Engineer: The target is a GntR family transcriptional regulator from Bacillota.

Target sequence: MFFIDTLSEVPIYTQICNGIIKEIAEGNLKNGDELPSVRQLAKDFGINPMTVNKAYGILKSENIIEIDRRVGSIVYVRCTEKDIENIKENLQNLINEVKMRKLSKEFLIELIERSF

Starting minibinder: SPEEREEIAGSLAQEFQKFAKLLVANPDDPELRAIVEDNLRRLREVGGARAKFYAALYRGHLRKQAQ

Folding the sequences together gives this model.
């Protein structure tokens, strides 16, 4: 389960995106599942609806959800060439940090195996 | 009425968030688990996407606990 921390330096809309992505990655949310409306989620978490709307907009632009005019926001994960390019870039950034901190390739491989 | 259902659902969801956060921090506490499950049951009685969404999140927590 994920929660919003209003005291964190991580923007609230980023926390919402990361939380929903995590629940999908863990298999708790699947394609076709409905999300609460922007207003409902904002009320439930005690946050500004514009912040939730921004998070849902990002999730839509990243091919994670779709807006159905009748139902609202629905989980609909797709993977484009741009999405794969973004994964490669994020991986390179992670590799650079591992190298900068003088951590081994074996450390990273073990961490990856433990995380899947 | 629909407005009353929406208000009740909102209150139940906020309470779920509060106690679910405590339960994650204290996963072996049976009283916290009972409170969270009761909130979720009541939220299911109101219906809608909220209930399904929070039920999915709670199922994920239970799955992790069974590991």

Analyst: Every structure and every effect on binding here is a computational prediction, not a measurement.

Engineer: Start with Y54F+L57Q, in binder helix 3. Tyr54 hydrogen-bonds to target Asp44 and touches Phe45, while Leu57 lies against target Met1, Phe2 and Glu23. Characterise the effect on binding.

Analyst: Strongly unfavourable: predicted binding suffers, so both changes are dropped. Phe54 touches only target Asp44, without the hydrogen bond. Gln57 keeps leucine's neighbours and bonds to the backbone of target Phe2. These contacts do not settle why the loss is so large.

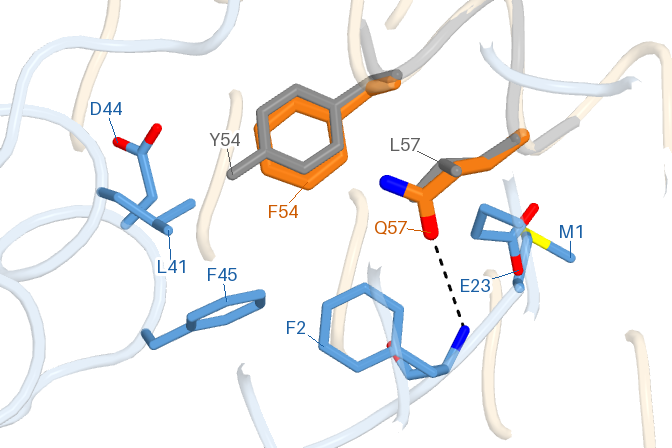
Y54F+L57Q near target Met1, Phe2, Asp44 and Phe45, with old side chains gray, new ones orange and target residues blue. Throughout, dashed lines are the polar contacts of just the one model drawn; the text counts only contacts that most of the models share.

Engineer: L57Q+H61W pairs the same glutamine with a replacement for His61, which rests on target Met1. Verdict?

Analyst: Predicted beneficial, and this becomes the parent sequence. Gln57 again bonds to the backbone of target Phe2, and Trp61 sits against target Met1, though binder Tyr54 leaves target Phe45. The added bond and broader ring may secure the target's N-terminus, but neither can be credited alone.

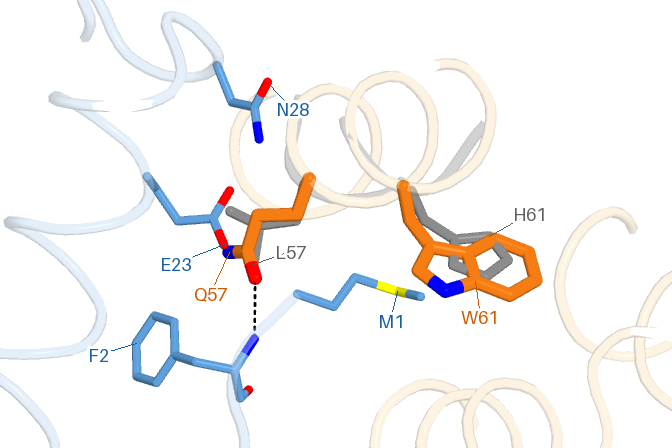
L57Q+H61W beside target Met1, Phe2, Glu23 and Asn28.

Engineer: In A9I+R50S, Ala9 in helix 1 has no steady target contact. Arg50 in helix 3 touches target Gln40 and forms a salt bridge with Asp44. A better or a worse binder?

Analyst: A better one, as modelled, and both changes carry forward. Ile9 reaches target Gln40, and Ser50 hydrogen-bonds to target Asp44. Binder Glu6 also engages target Arg39, Gln40 and Lys43, although some packing elsewhere is lost. Together the changes may let helix 1 settle against this target helix.

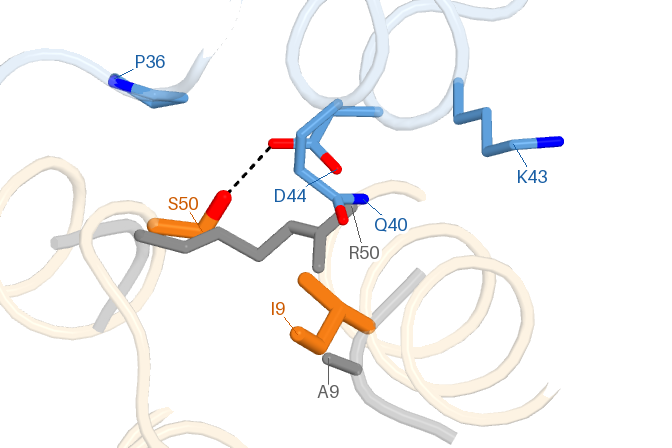
A9I+R50S with target Pro36, Gln40, Lys43 and Asp44.

Engineer: Characterise E3D+F53Q. Binder Glu3 has no lasting hold on the target, while Phe53 in helix 3 nestles among target Phe2, Leu29, Leu35 and Pro36.

Analyst: Very unfavourable in the prediction, so the parent sequence stays. The binder can no longer be placed reliably. Putting a polar amide into a hydrophobic pocket is the likelier cause, though that change is not isolated.

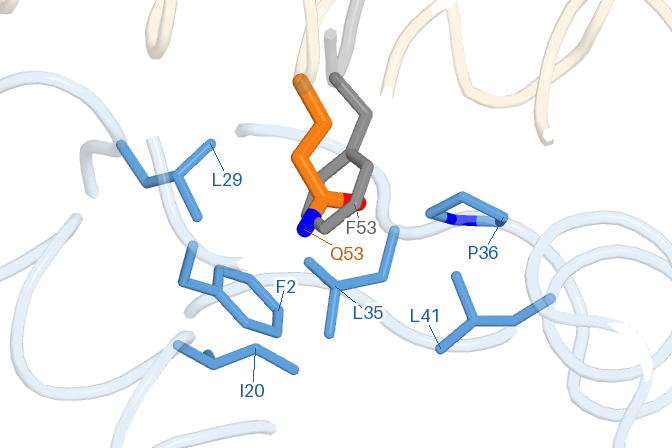
F53Q laid onto the earlier pose, among target Phe2, Leu29, Leu35 and Pro36.

Engineer: Verdict on K21R? Lys21 in helix 1 leans on target Phe3.

Analyst: Computed as neutral, and not adopted. Arg21 keeps that contact and adds a hydrogen bond to the backbone of target Ile4. Both side chains offer a long stem for packing, and the new bond may merely replace one with water.

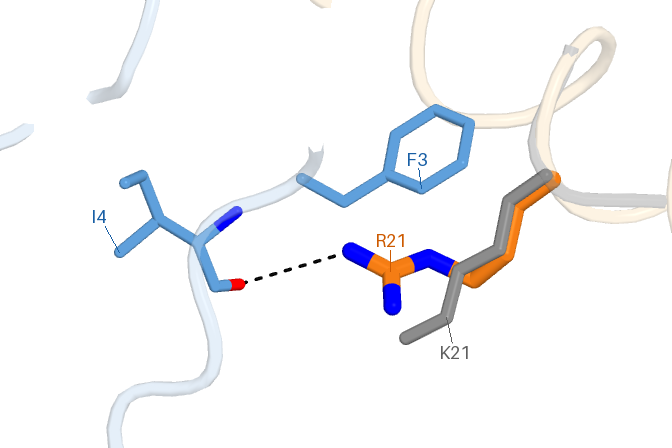
K21R beside target Phe3 and Ile4.

Engineer: R5E+I9A alters binder Arg5, which has no steady target partner, and Ile9, which touches target Gln40. Better or worse?

Analyst: A worse binder by prediction, so neither change is kept. Glu5 finds no partner either, and Ala9 only grazes target Gln40 and Asp44. Lost packing is a plausible cause, although the charge reversal could contribute.

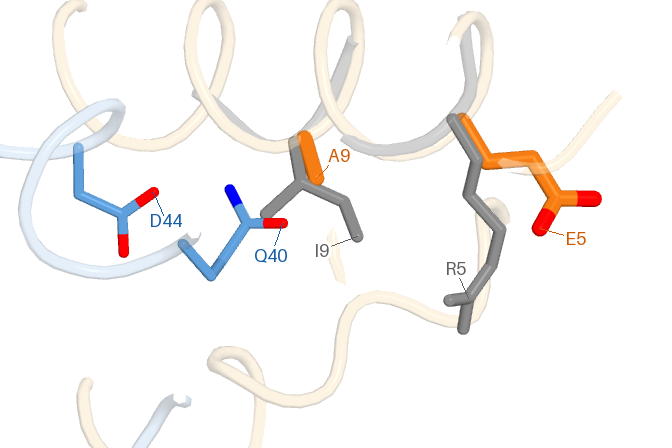
R5E+I9A with target Gln40 and Asp44.

Engineer: E7P+F16V changes helix 1, where Glu7 forms a salt bridge with target Lys43 and Phe16 contacts target Met1. What is the effect?

Analyst: Expected binding suffers badly, and the design is set aside. No dependable binding arrangement emerges. Proline removes the charge and can disrupt a helix, while valine offers less reach than phenylalanine, so either could be responsible.

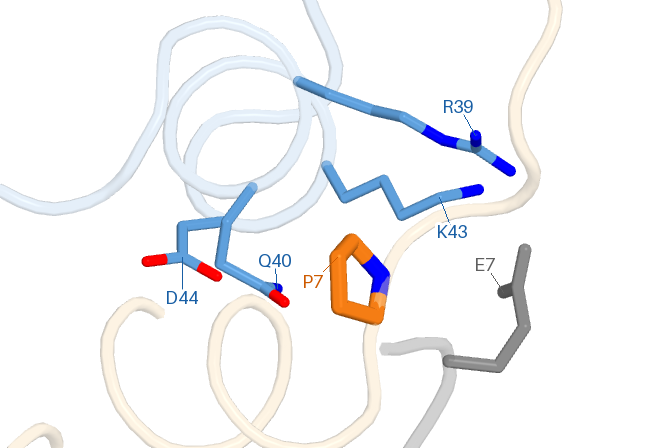
E7P overlaid on the earlier pose, near target Arg39, Gln40, Lys43 and Asp44.

Engineer: Verdict on Q14S+S50W? Binder Gln14 hydrogen-bonds to the backbone of target Lys43, and Ser50 to target Asp44.

Analyst: Predicted to be highly detrimental, so the parent sequence stands. The binder's position is too uncertain to read contacts. Serine may be too short for the backbone bond, and tryptophan may crowd target Asp44.

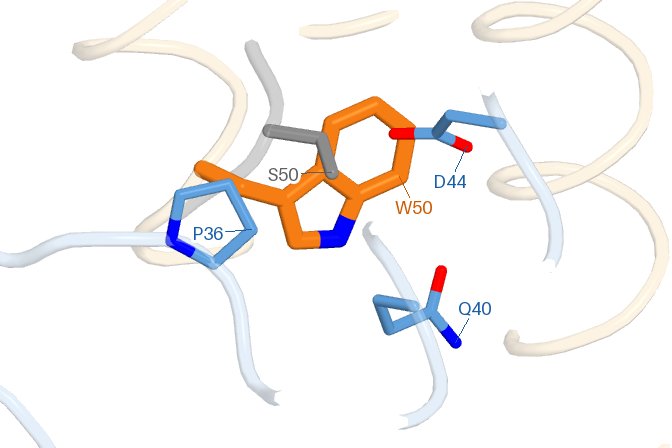
S50W with target Pro36, Gln40 and Asp44.

Engineer: A13Y+Q17F sits midway along helix 1. Ala13 rests against target Asp44, while Gln17 bonds to that residue's backbone and touches target Phe45. Does it make a better or a worse binder?

Analyst: A far worse one, as computed, and it is discarded. Tyr13 only brushes target Asp44, and Phe17 contacts target Asp44 and Phe45 without the hydrogen bond. Binder Glu6 and Glu7 lose their existing salt bridges, with Glu6 switching to target Lys43. The two rings may displace the helix.

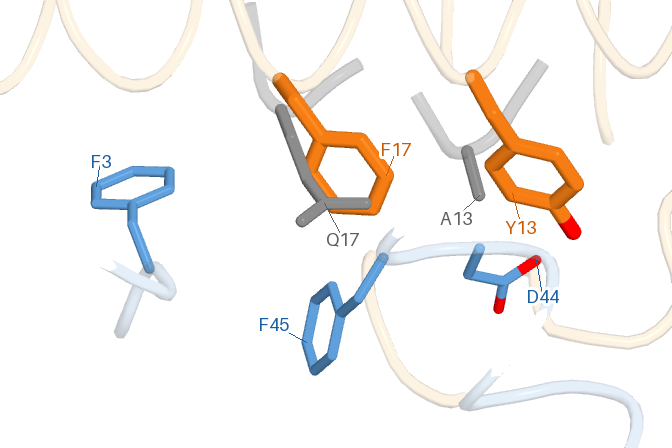
A13Y+Q17F near target Phe3, Asp44 and Phe45.

Engineer: Characterise Q57K+G60S in helix 3. Gln57 contacts target Met1, Phe2 and Glu23, and Gly60 just skims target Asn28.

Analyst: Strongly unfavourable for modelled binding, so neither is retained. Lys57 keeps the backbone bond to target Phe2 but leaves Glu23, despite their opposite charges. Ser60 bonds to target Glu26, binder Lys52 pairs with target Asp33, and binder Tyr58 comes off target Met1. Disturbed packing may outweigh the new polar contacts.

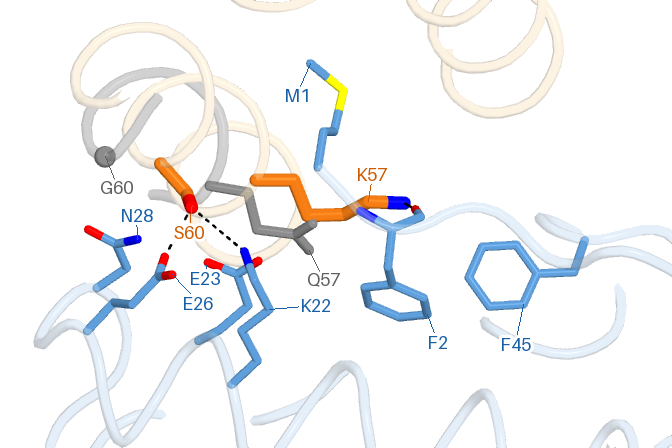
Q57K+G60S with target Met1, Phe2, Glu23, Glu26 and Asn28.

Engineer: Verdict on Y54F alone? In the parent sequence, Tyr54 touches and hydrogen-bonds to target Asp44.

Analyst: Beneficial in the prediction, and it joins the parent sequence. Phe54 gives up the bond but lies against both target Asp44 and Phe45. Binder Phe53 gains target Ile20 and Leu41, and binder Ala49 gains target Pro36. Removing the hydroxyl seems to let this hydrophobic face seat more closely. The first design also had Phe54 and Gln57, so the benefit apparently depends on one or more of binder Ile9, Ser50 and Trp61.

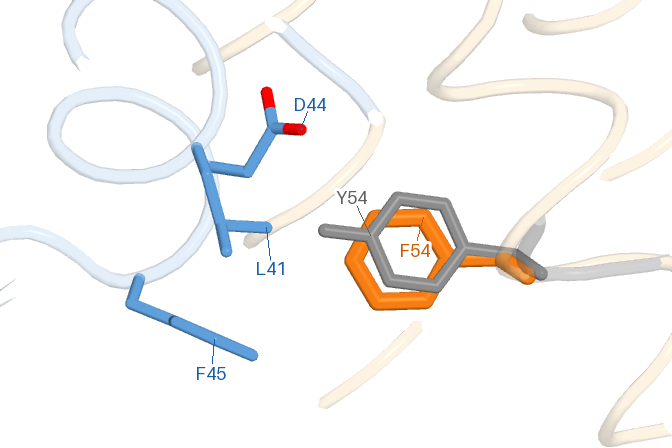
Y54F beside target Leu41, Asp44 and Phe45.

Engineer: I9A+A13Y replaces Ile9, against target Gln40, and Ala13, against target Asp44. Better or worse?

Analyst: Much worse by prediction, and not carried forward. There is no trustworthy placement of the binder. Each change has appeared in another losing pair, which suggests lost packing at position 9, crowding at 13, or both.

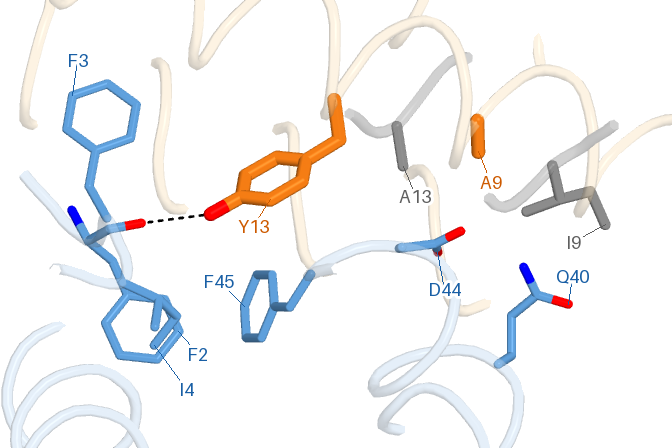
I9A+A13Y with target Phe3, Gln40, Asp44 and Phe45.

Engineer: Characterise E6R. Binder Glu6 lies along target Arg39, Gln40 and Lys43, forming a salt bridge with Arg39 and a backbone hydrogen bond with Gln40.

Analyst: Neutral: predicted binding is about the same, so Glu6 stays. Arg6 preserves the packing and backbone bond while placing its positive charge near target Arg39. The salt bridge therefore seems to contribute little.

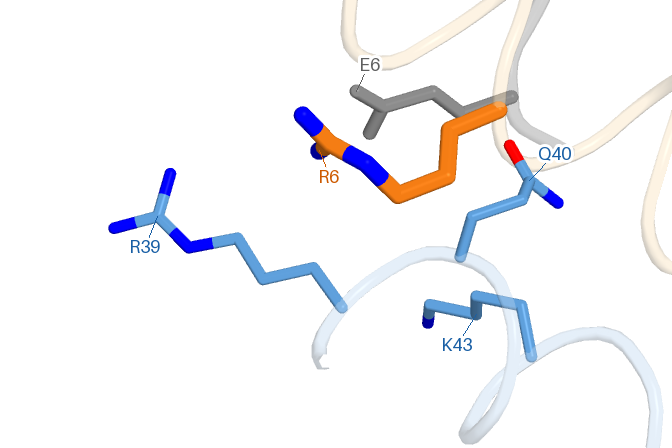
E6R near target Arg39, Gln40 and Lys43.

Engineer: Verdict on S50L, which replaces the serine bonded to target Asp44?

Analyst: Computed to be severely detrimental, so Ser50 remains. Leu50 touches target Pro36 instead, and binder Glu6 loses its hold on target Gln40 and its packing with Lys43. Both serine and the original arginine give target Asp44 a polar partner, which leucine cannot. That loss may unsettle the neighbouring helix too.

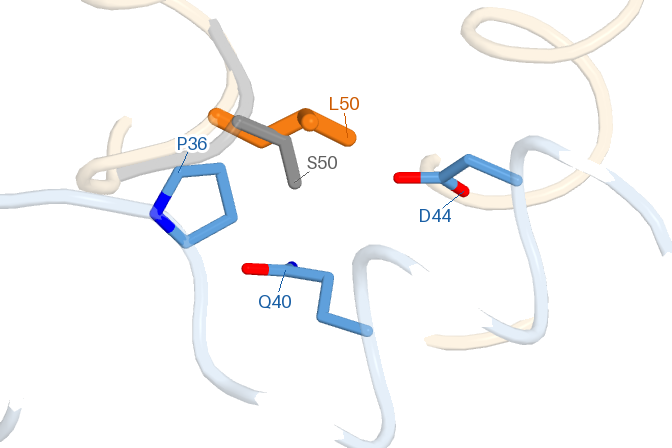
S50L beside target Pro36, Gln40 and Asp44.

Engineer: E6S+E7D shortens two binder residues, whose salt bridges go to target Arg39 and Lys43 respectively. A better or a worse binder?

Analyst: Neither; it stays comparable in the prediction, and the parent sequence is unchanged. Ser6 keeps the backbone bond and hydrogen-bonds to target Gln40 and Lys43. Asp7 still pairs with target Lys43, and binder Glu3 now pairs with target Arg39 and Lys43. This polar edge seems able to swap partners.

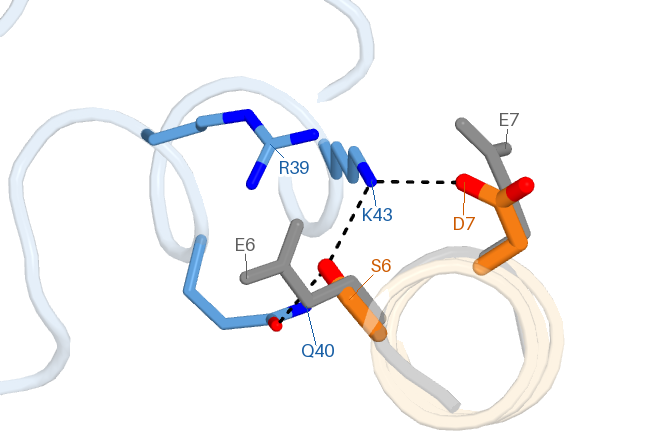
E6S+E7D with target Arg39, Gln40 and Lys43.

Engineer: What is the effect of Q17I+R44E? Gln17 bonds to the backbone of target Asp44 and touches Phe45. The binder's own Arg44, in helix 2, makes no steady target contact.

Analyst: Very unfavourable for expected binding, and both are dropped. The model finds no convincing way to seat the binder. Isoleucine cannot make glutamine's hydrogen bond, which may matter, but the charge reversal could also disturb the binder itself.

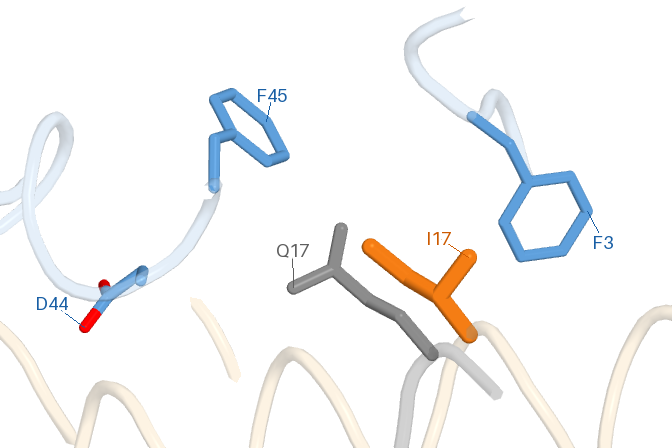
Q17I laid onto the earlier pose, near target Phe3, Asp44 and Phe45.

Engineer: Verdict on I9R+A20M? Ile9 meets target Gln40, and Ala20, further along helix 1, meets target Met1 and Phe3.

Analyst: Strongly detrimental as modelled, so the parent sequence holds. Arg9 adds a hydrogen bond to target Gln40, and Met20 keeps alanine's partners. However, binder Glu6 loses target Gln40, and binder Glu7 no longer packs against target Lys43. The longer side chains may prop the helix away.

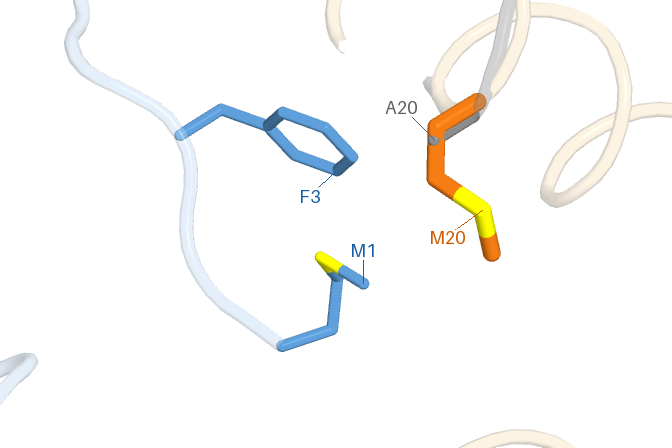
A20M beside target Met1 and Phe3.

Engineer: E6Q removes the binder charge that pairs with target Arg39. Better or worse?

Analyst: Neither; predicted binding is comparable, and the change is not taken. Gln6 loses target Arg39 but keeps the backbone bond to Gln40 and the packing with Gln40 and Lys43. That bond survives in every replacement here and may matter more than charge.

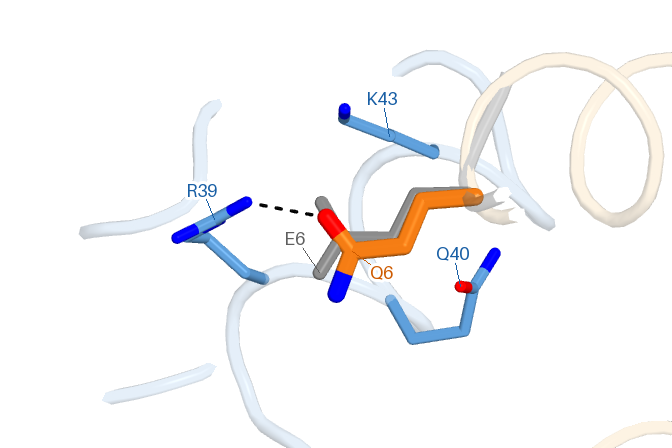
E6Q with target Arg39, Gln40 and Lys43.

Engineer: Characterise A13G+F54Y. Binder Ala13 touches target Asp44, and Phe54 touches target Asp44 and Phe45.

Analyst: Computed binding suffers greatly, so neither change is kept. Gly13 scarcely reaches target Asp44, while Tyr54 regains its bond to that residue and loses target Phe45. Binder Glu6 also lets go of target Gln40. Undoing Y54F probably costs something, and glycine may add to that by removing packing and loosening the helix.

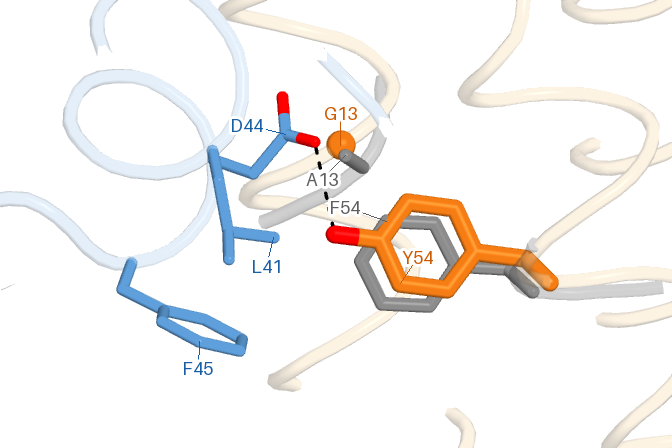
A13G+F54Y near target Leu41, Asp44 and Phe45.

Engineer: Which design is best overall?

Analyst: The one carrying A9I+R50S+Y54F+L57Q+H61W. It is predicted to bind far better than the start, with a confidently modelled interface.

Final sequence: SPEEREEIIGSLAQEFQKFAKLLVANPDDPELRAIVEDNLRRLREVGGASAKFFAAQYRGWLRKQAQ

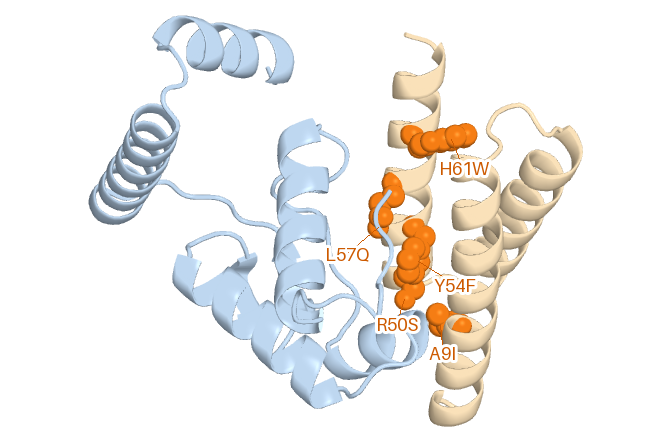
The final complex, with the target pale blue, the binder pale orange and side chains that differ from the start as orange spheres.

Engineer: What does this target want from a binder?

Analyst: The predictions favour a hydrophobic centre on helix 3, with Phe53 in the pocket formed by target Phe2, Ile20, Leu29, Leu35, Pro36 and Leu41. Beside it they favour a small polar Ser50 for target Asp44 and, once the other changes are present, Phe54 against target Phe45. Binder Gln57 and Trp61 are favoured as a pair at the target's N-terminus.

On helix 1, they favour Ile9 against target Gln40, alanines at 13 and 20, and glutamines at 14 and 17 that bond to the target backbone, though this evidence comes from paired changes. Binder position 6 accepts varied polar side chains, and positions 7 and 21 tolerate the charge-preserving swaps tried.

The clearest thing to avoid is leucine at binder position 50. With less certainty about the individual cause, the predictions also disfavour tryptophan there, a polar residue at 53, bulk at 13 or 20, hydrophobic replacements at 17, and proline or glycine substitutions in helix 1. They do not reliably reward an extra hydrogen bond or salt bridge, especially when packing is lost nearby.